# Designing a minibinder for a Paenibacillus DUF2726 domain-containing protein

Target sequence: MWTLLSELLNQDDKYNNLIFTTQVYLKNLLNNTAKLNDEELSYVKHNSSVDFVIYYKLNKQPLLVIEVDGFSYHENNVQQSRRDVLKNGILKKYDLPLLRLATTGSNEEEKIKNELDKVLMGG

Starting binder sequence: PEQRMVIAFIPKKEPGNTDAQLEEEALAIMRKRAAKEGYRLVPNTAEFAIEDHDEEYYFVAAIILVEPL

Predicted starting complex, target first:
Amino acid sequence: MWTLLSELLNQDDKYNNLIFTTQVYLKNLLNNTAKLNDEELSYVKHNSSVDFVIYYKLNKQPLLVIEVDGFSYHENNVQQSRRDVLKNGILKKYDLPLLRLATTGSNEEEKIKNELDKVLMGG
Amino acid sequence: PEQRMVIAFIPKKEPGNTDAQLEEEALAIMRKRAAKEGYRLVPNTAEFAIEDHDEEYYFVAAIILVEPL
């Protein structure tokens, strides 16, 4: 994923003002915690993170959150679903677009470009 | 009664926490949050999942029934 994002942002001039980071704590992604209920606040305060964030270089405004699901074939999918529900709800409350990719998926580059272009166009 | 998914972070202790201790501590937190939102937890309806989170905390999740106060 790192190599794919690095190449993708360098291949096209429309992405020239964009950069990405990895393993971003939710607490550093949100401008404030005013929209969070007590459970969500606890989730954020305990160093819960997202896999990748694409943002503008100059003002560090987040544009797209990318989550890459691990090997989702094992039986703990219910536990991961509970974490994902909280994370999705928090990101939605703060109007942060989320793209979730499976590790076994194909055409990740096309999916990332399509979602990123949607965000840049009217987001 | 409505089904909800709820979570709590429980500090790791030495010598260590049993699953029963983690569930009890998590329920105490979850009950207080529910009361603030106008709900009570229906007793004995929780299905727990416990995971390591990091060096300091366990992550405890539950599917549980709630009802208005």

Every structure here is a model, and every effect on binding is calculated rather than measured.

## Round 1

On binder strand 3, Ile50 grazes target Gln79, while His53 hydrogen-bonds to target Arg83 and the His46 backbone. How does Ile50Glu with His53Ser compare with the starting design, our reference?

Prediction: The pair underperforms in silico and is dropped. No reliable bound arrangement emerges. Serine is probably too short to make histidine's hydrogen bonds, though either mutation could be responsible.

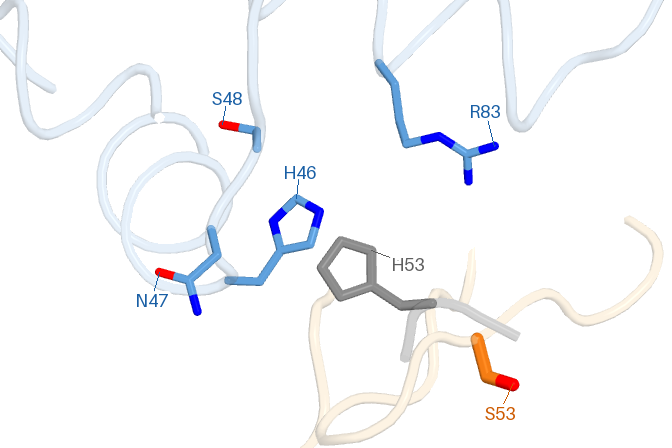
His53Ser, with the old side chain gray, the new one orange, and target His46, Asn47, Ser48 and Arg83 blue. Only one of the repeated predictions is pictured each time, with dashes for its possible hydrogen bonds; the discussion ignores those that don't recur across predictions.

## Round 2

Binder Ile7, on strand 1, rests against target Glu39 and Leu86 and makes a backbone hydrogen bond to Glu39. Ala62, on strand 4, just reaches target Arg82. What follows from Ile7Phe plus Ala62Glu?

Prediction: Predicted affinity falls sharply, and the binder's placement becomes uncertain. The ring may crowd a space that suits isoleucine, or glutamate may unsettle strand 4.

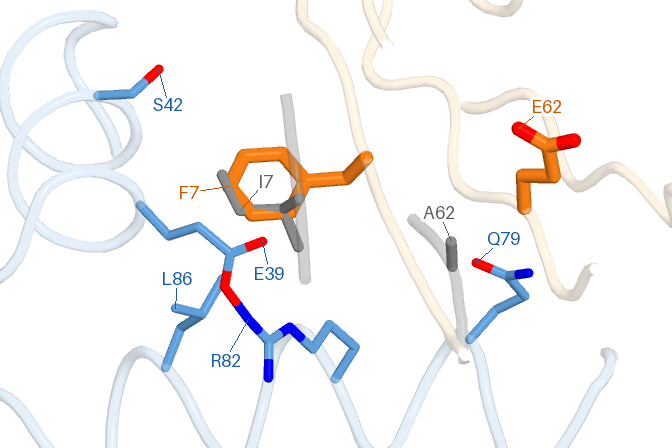
Ile7Phe and Ala62Glu with target Glu39, Ser42, Gln79, Arg82 and Leu86.

## Round 3

Val6, on binder strand 1, only brushes target Glu39. Does trimming it with Val6Ala matter?

Prediction: Modelled binding is about the same, so the reference stays. Alanine lightly touches target Glu39 and Arg82, and valine's extra carbons seem to contribute little.

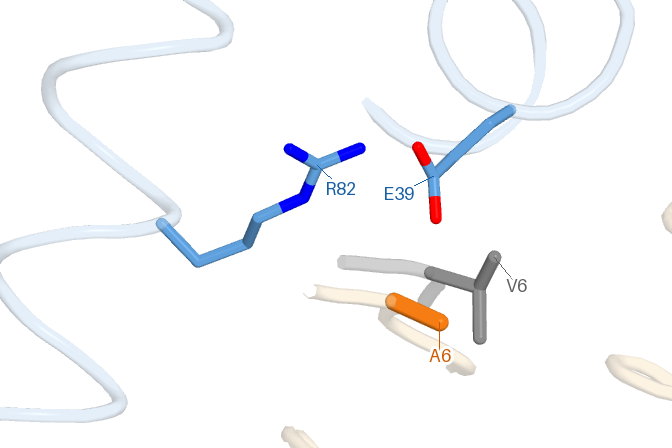
Val6Ala with target Glu39 and Arg82.

## Round 4

Binder Phe9, on strand 1, lies against target Ser42, Tyr43 and His46. Arg33, on binder helix 1, contacts target Asp38 and Glu39 and hydrogen-bonds to Ser42. What do Phe9Arg and Arg33Asn do together?

Prediction: The modelled interface deteriorates severely, leaving no convincing complex. Losing an aromatic ring and losing a positive charge beside two acidic residues are both plausible causes.

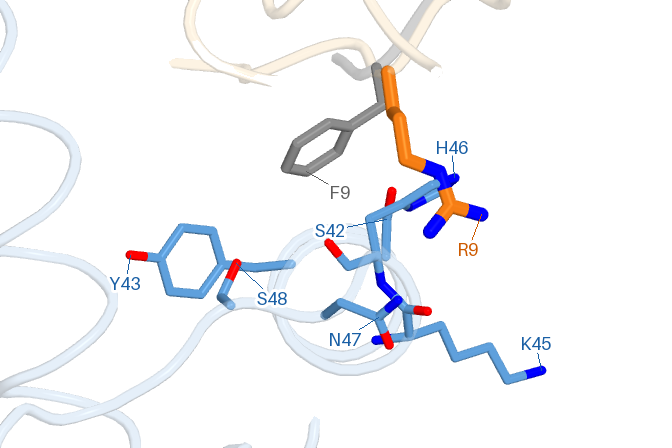
Phe9Arg overlaid on the reference pose, near target Ser42, Tyr43 and His46.

## Round 5

Binder Ala62 has only a glancing contact with target Arg82. What is the effect of Ala62Pro?

Prediction: It is predicted to impair binding, and the binder cannot be placed reliably. Proline lacks a backbone amide hydrogen, so it may disturb strand 4 and the interface residues on either side.

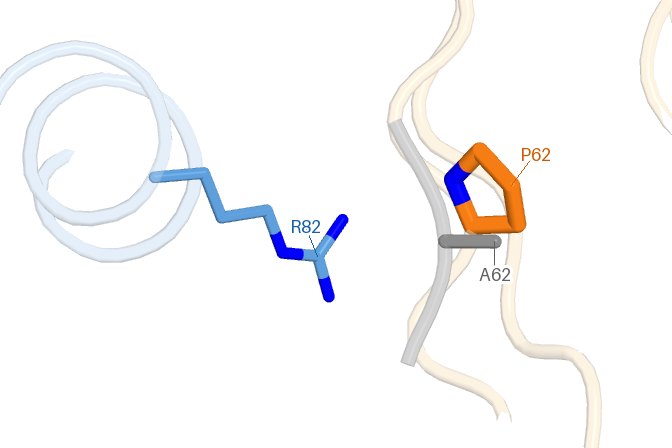
Ala62Pro overlaid on the reference pose, near target Arg82.

## Round 6

Glu37, on binder helix 1, scarcely reaches target Asn37. What happens when Glu37Leu makes it hydrophobic?

Prediction: Computed affinity holds roughly steady, and the reference is unchanged. Leucine skims target Asp38. Elsewhere, binder Ile7 meets target Tyr43, binder Arg33 forms a salt bridge with target Glu39, and binder Asp52 makes a backbone hydrogen bond to target Arg83, all without evident benefit.

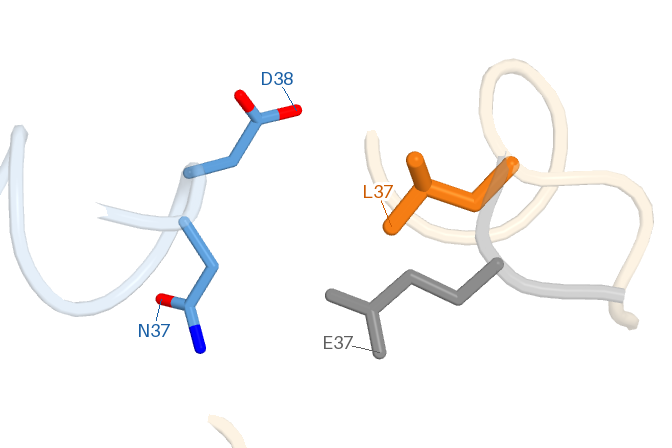
Glu37Leu with target Asn37 and Asp38.

## Round 7

Ala61, on binder strand 4, sits against target Arg82 and makes a backbone hydrogen bond to it. How does the much larger Ala61Trp fare?

Prediction: It roughly matches the reference in silico and is not adopted. Tryptophan lies against target Gln79 and Arg82, while binder Ile7 and His53 gain contacts with target Tyr43 and Ser48, respectively. Other shifts may offset these: binder Ile63 leaves target Arg82, binder Arg33 loses its bond to target Ser42, and binder Glu37 nears the target's like-charged Asp38.

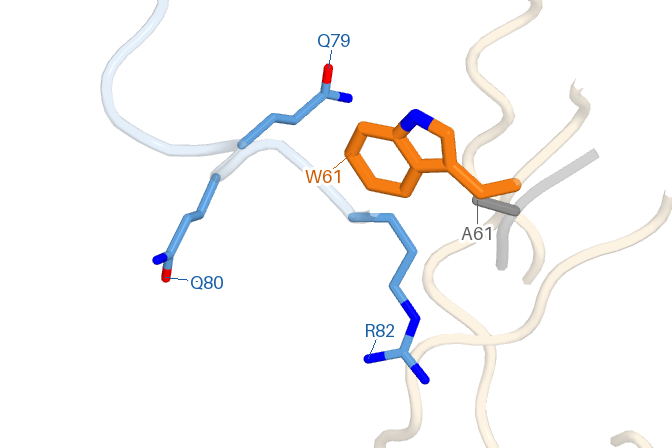
Ala61Trp with target Gln79, Gln80 and Arg82.

## Round 8

Glu51, on binder strand 3, contacts target Gln79 and forms a salt bridge with Arg83. What does Glu51Val do?

Prediction: Predicted affinity falls steeply, with no dependable binding geometry. Valine cannot pair with arginine's positive charge, which suggests that the salt bridge is an anchor.

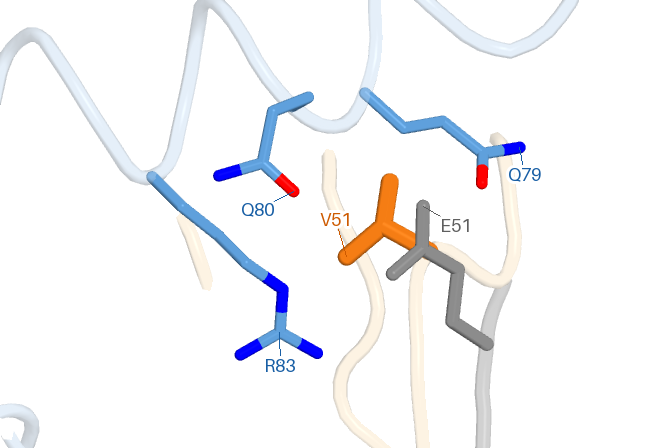
Glu51Val overlaid on the reference pose, near target Gln79, Gln80 and Arg83.

## Round 9

Binder Ala61 still sits against target Arg82. What comes of Ala61Lys?

Prediction: The variant underperforms badly in silico and finds no well-defined position on the target. Since bulky tryptophan is tolerated here, repulsion between lysine and Arg82 is a likelier cause than size.

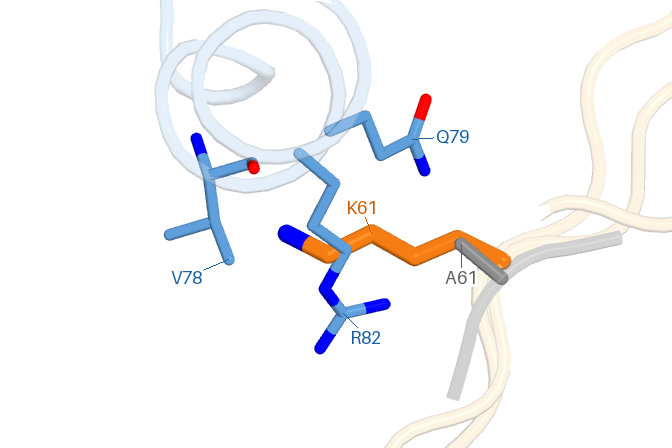
Ala61Lys overlaid on the reference pose, near target Val78, Gln79 and Arg82.

## Round 10

Ala61Ser adds a hydroxyl to that same binder side chain beside target Arg82. How does the interface respond?

Prediction: The modelled interface improves, and Ala61Ser enters the reference. Serine keeps the backbone bond and adds hydrogen bonds to target Gln79 and Arg82, probably because a small, uncharged polar group suits both partners. Binder Glu47 also gains a backbone hydrogen bond to Arg82, and binder Ile7 contacts target Tyr43.

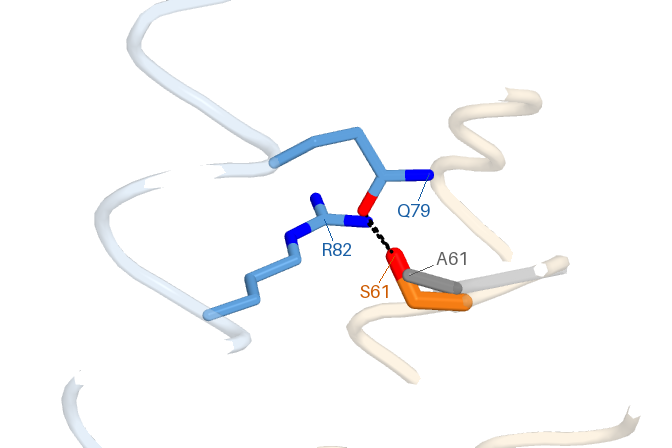
Ala61Ser with target Gln79 and Arg82.

## Round 11

Asp52, on binder strand 3, makes only marginal contact with target Arg83. What would you expect from Asp52Pro?

Prediction: Predicted affinity rises, so Pro52 joins Ser61 in the reference. Proline touches Arg83 just as faintly, and the contacts do not explain the gain. It might stiffen the backbone between binder Glu51 and His53, which both engage that arginine.

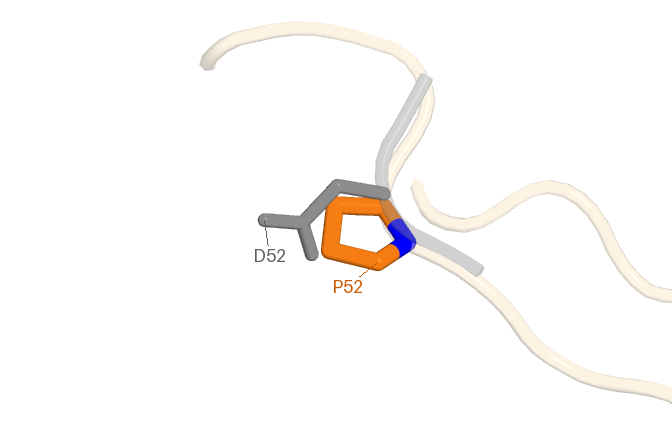
A close-up of Asp52Pro on the binder.

## Round 12

Binder Arg33 now lies against target Asp38 and Glu39, forming a salt bridge with the latter. Binder Glu51 still touches target Gln79 and pairs with Arg83. Where does Arg33Ile with Glu51Ala lead?

Prediction: The combination is predicted to impair binding greatly and yields no trustworthy complex. Neither new side chain can form a salt bridge. Given round 8, losing Glu51 may be enough, so the share due to Arg33Ile is unknown.

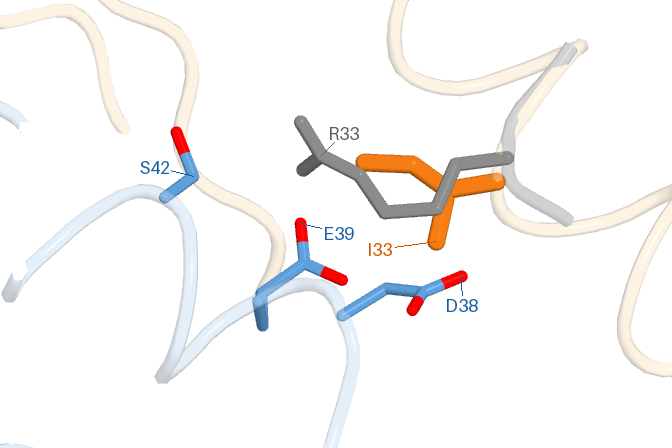
Arg33Ile overlaid on the reference pose, near target Asp38, Glu39 and Ser42.

## Round 13

Binder Val6 remains in faint contact with target Glu39. Does lengthening it with Val6Met make a difference?

Prediction: Computed binding hardly changes, and valine stays. Methionine also only grazes Glu39. Together with Val6Ala, this suggests that side-chain size matters little here.

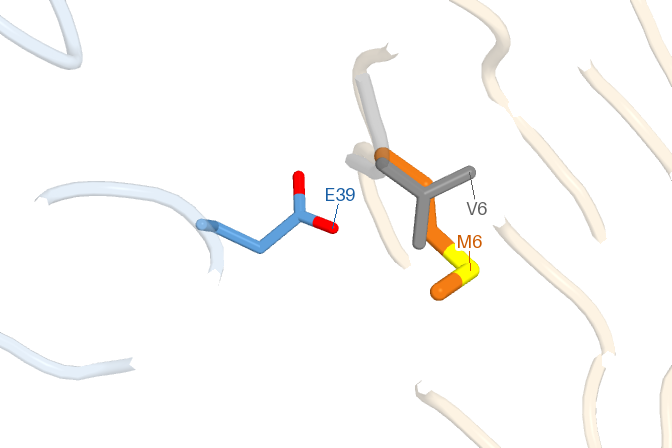
Val6Met with target Glu39.

## Round 14

In the reference, binder Glu37 lies close to the target's similarly charged Asp38, and binder Glu51 engages target Gln79 and Arg83. What results from Glu37Asn plus Glu51Asp?

Prediction: The pair outperforms the reference in silico, and both mutations are carried forward. Binder Asn37 hydrogen-bonds to Asp38, while Asp51 keeps the Gln79 contact and the Arg83 salt bridge. Relief of repulsion may help, as may a better fit of the shorter acid, but the two effects cannot be separated.

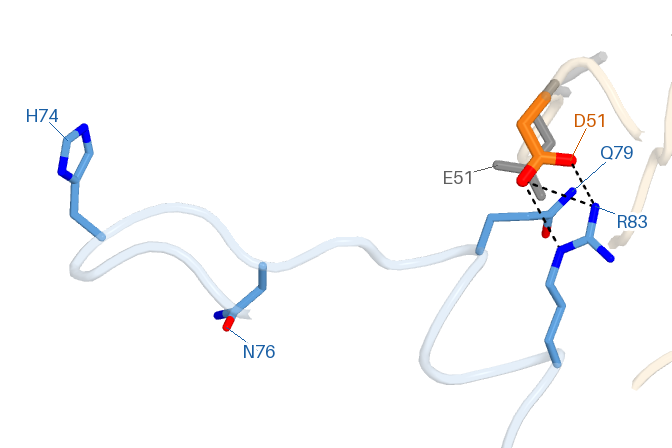
Glu51Asp with target His74, Asn76, Gln79 and Arg83.

## Round 15

Phe59, on binder strand 4, nestles against target Tyr43, Gln79 and Arg83, with a backbone hydrogen bond to Gln79. What happens when Phe59Asp places an acid near that arginine?

Prediction: The modelled interface deteriorates drastically, and the binding arrangement is left unresolved. A possible charge pair apparently cannot replace the ring's broad packing surface.

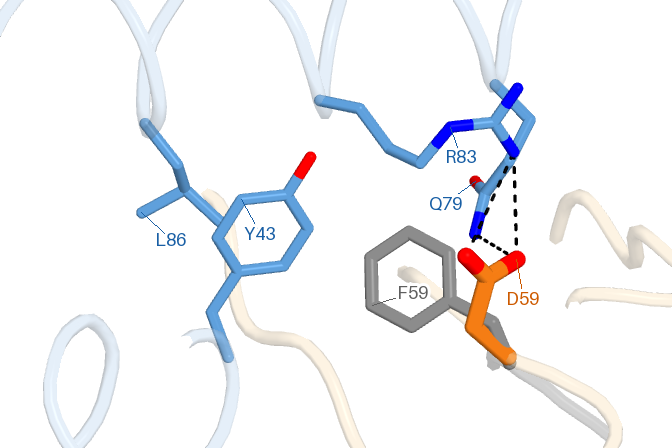
Phe59Asp with target Tyr43, Gln79, Arg83 and Leu86.

## Round 16

On binder strand 3, Ala49 touches target Gln79 and makes a backbone hydrogen bond to it, while Asp51 contacts Gln79 and pairs with target Arg83. How do Ala49Asn and Asp51Asn fare together?

Prediction: There is a large fall in predicted affinity, with no credible placement of the binder. Asparagine resembles aspartate but lacks its charge, which again points to the salt bridge. Crowding at position 49 could also contribute.

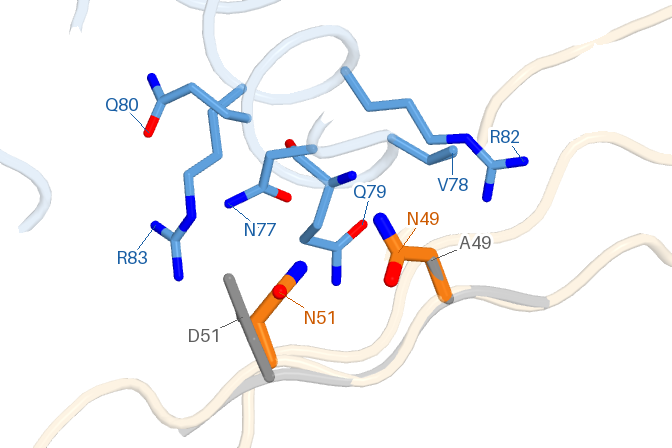
Ala49Asn and Asp51Asn overlaid on the reference pose, near target Val78, Gln79, Arg82 and Arg83.

## Round 17

Binder Phe9 now rests on target Tyr43 and His46. What does the larger ring system of Phe9Trp bring?

Prediction: The variant underperforms by a wide margin in silico. Tryptophan contacts target Ser42, Tyr43 and His46, hydrogen-bonding to Ser42 and His46. Elsewhere, binder Ala49 shifts from target Gln79 to Arg82 and binder His53 leaves target Ser48, while binder Ile50 gains a backbone bond to Gln79 and binder Phe59 reaches target Leu86. These contacts do not clearly explain the loss, though the larger ring may push the binder into a poorer fit.

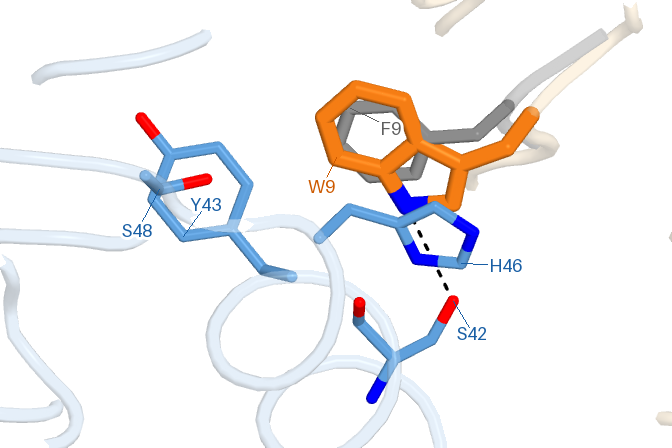
Phe9Trp with target Ser42, Tyr43, His46 and Ser48.

## Round 18

Binder Ile7 contacts target Glu39, Tyr43 and Leu86, and binder Phe59 contacts target Tyr43, Gln79 and Arg83. What is the effect of Ile7Lys with Phe59Leu?

Prediction: Together they are predicted to impair binding severely, and no reliable complex forms in the model. Lysine could pair with Glu39, but it may bury a charge in a hydrophobic patch, and leucine may cover less of that patch than phenylalanine does.

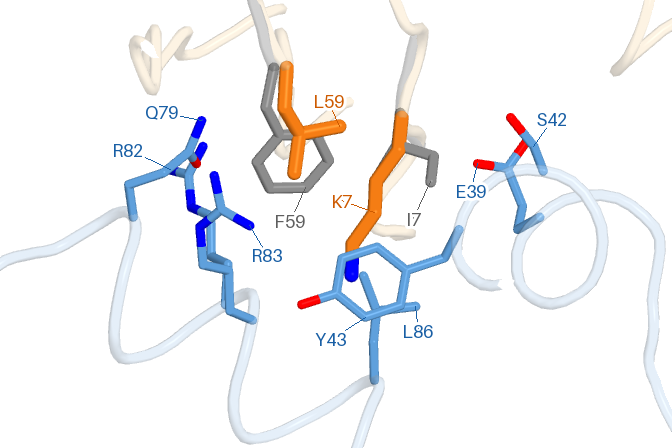
Ile7Lys and Phe59Leu overlaid on the reference pose, near target Glu39, Tyr43, Gln79, Arg83 and Leu86.

## What the predictions favor

The best design carries Glu37Asn, Glu51Asp, Asp52Pro and Ala61Ser. It far outperforms the starting binder in silico, and its interface is modelled with confidence.

Final binder sequence: PEQRMVIAFIPKKEPGNTDAQLEEEALAIMRKRAAKNGYRLVPNTAEFAIDPHDEEYYFVSAIILVEPL

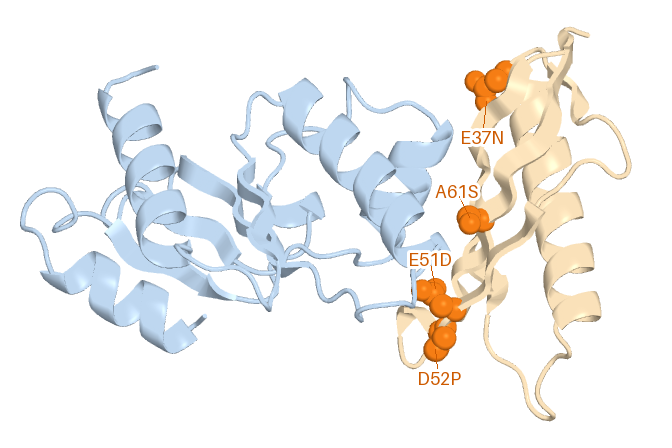
The final complex, with the target pale blue, the binder pale orange and the mutated side chains as orange spheres.

The predictions favor a hydrophobic center, with binder Ile7, Phe9 and Phe59 gathered around target Tyr43 and extending to His46 and Leu86. Phenylalanine is preferred over tryptophan at position 9 and over aspartate at 59. The case for Ile7 rests on its contacts and on paired mutations.

Around that center, they favor polar groups matched to the target's charges. Target Gln79, Arg82 and Arg83 are best met by an acid at binder position 51 and a small hydroxyl at 61, with proline at 52 and probably histidine at 53. Target Asp38 and Glu39 face positive or neutral polar partners in binder Arg33, Lys36 and Asn37, although the individual contributions of these three are untested. Binder Met5, Tyr57 and Ile63 add packing but are never varied, and position 6 tolerates both alanine and methionine.

The models argue against removing the negative charge at binder position 51, adding a positive one at 61, putting proline at 62, or introducing charge or extra bulk into the hydrophobic center.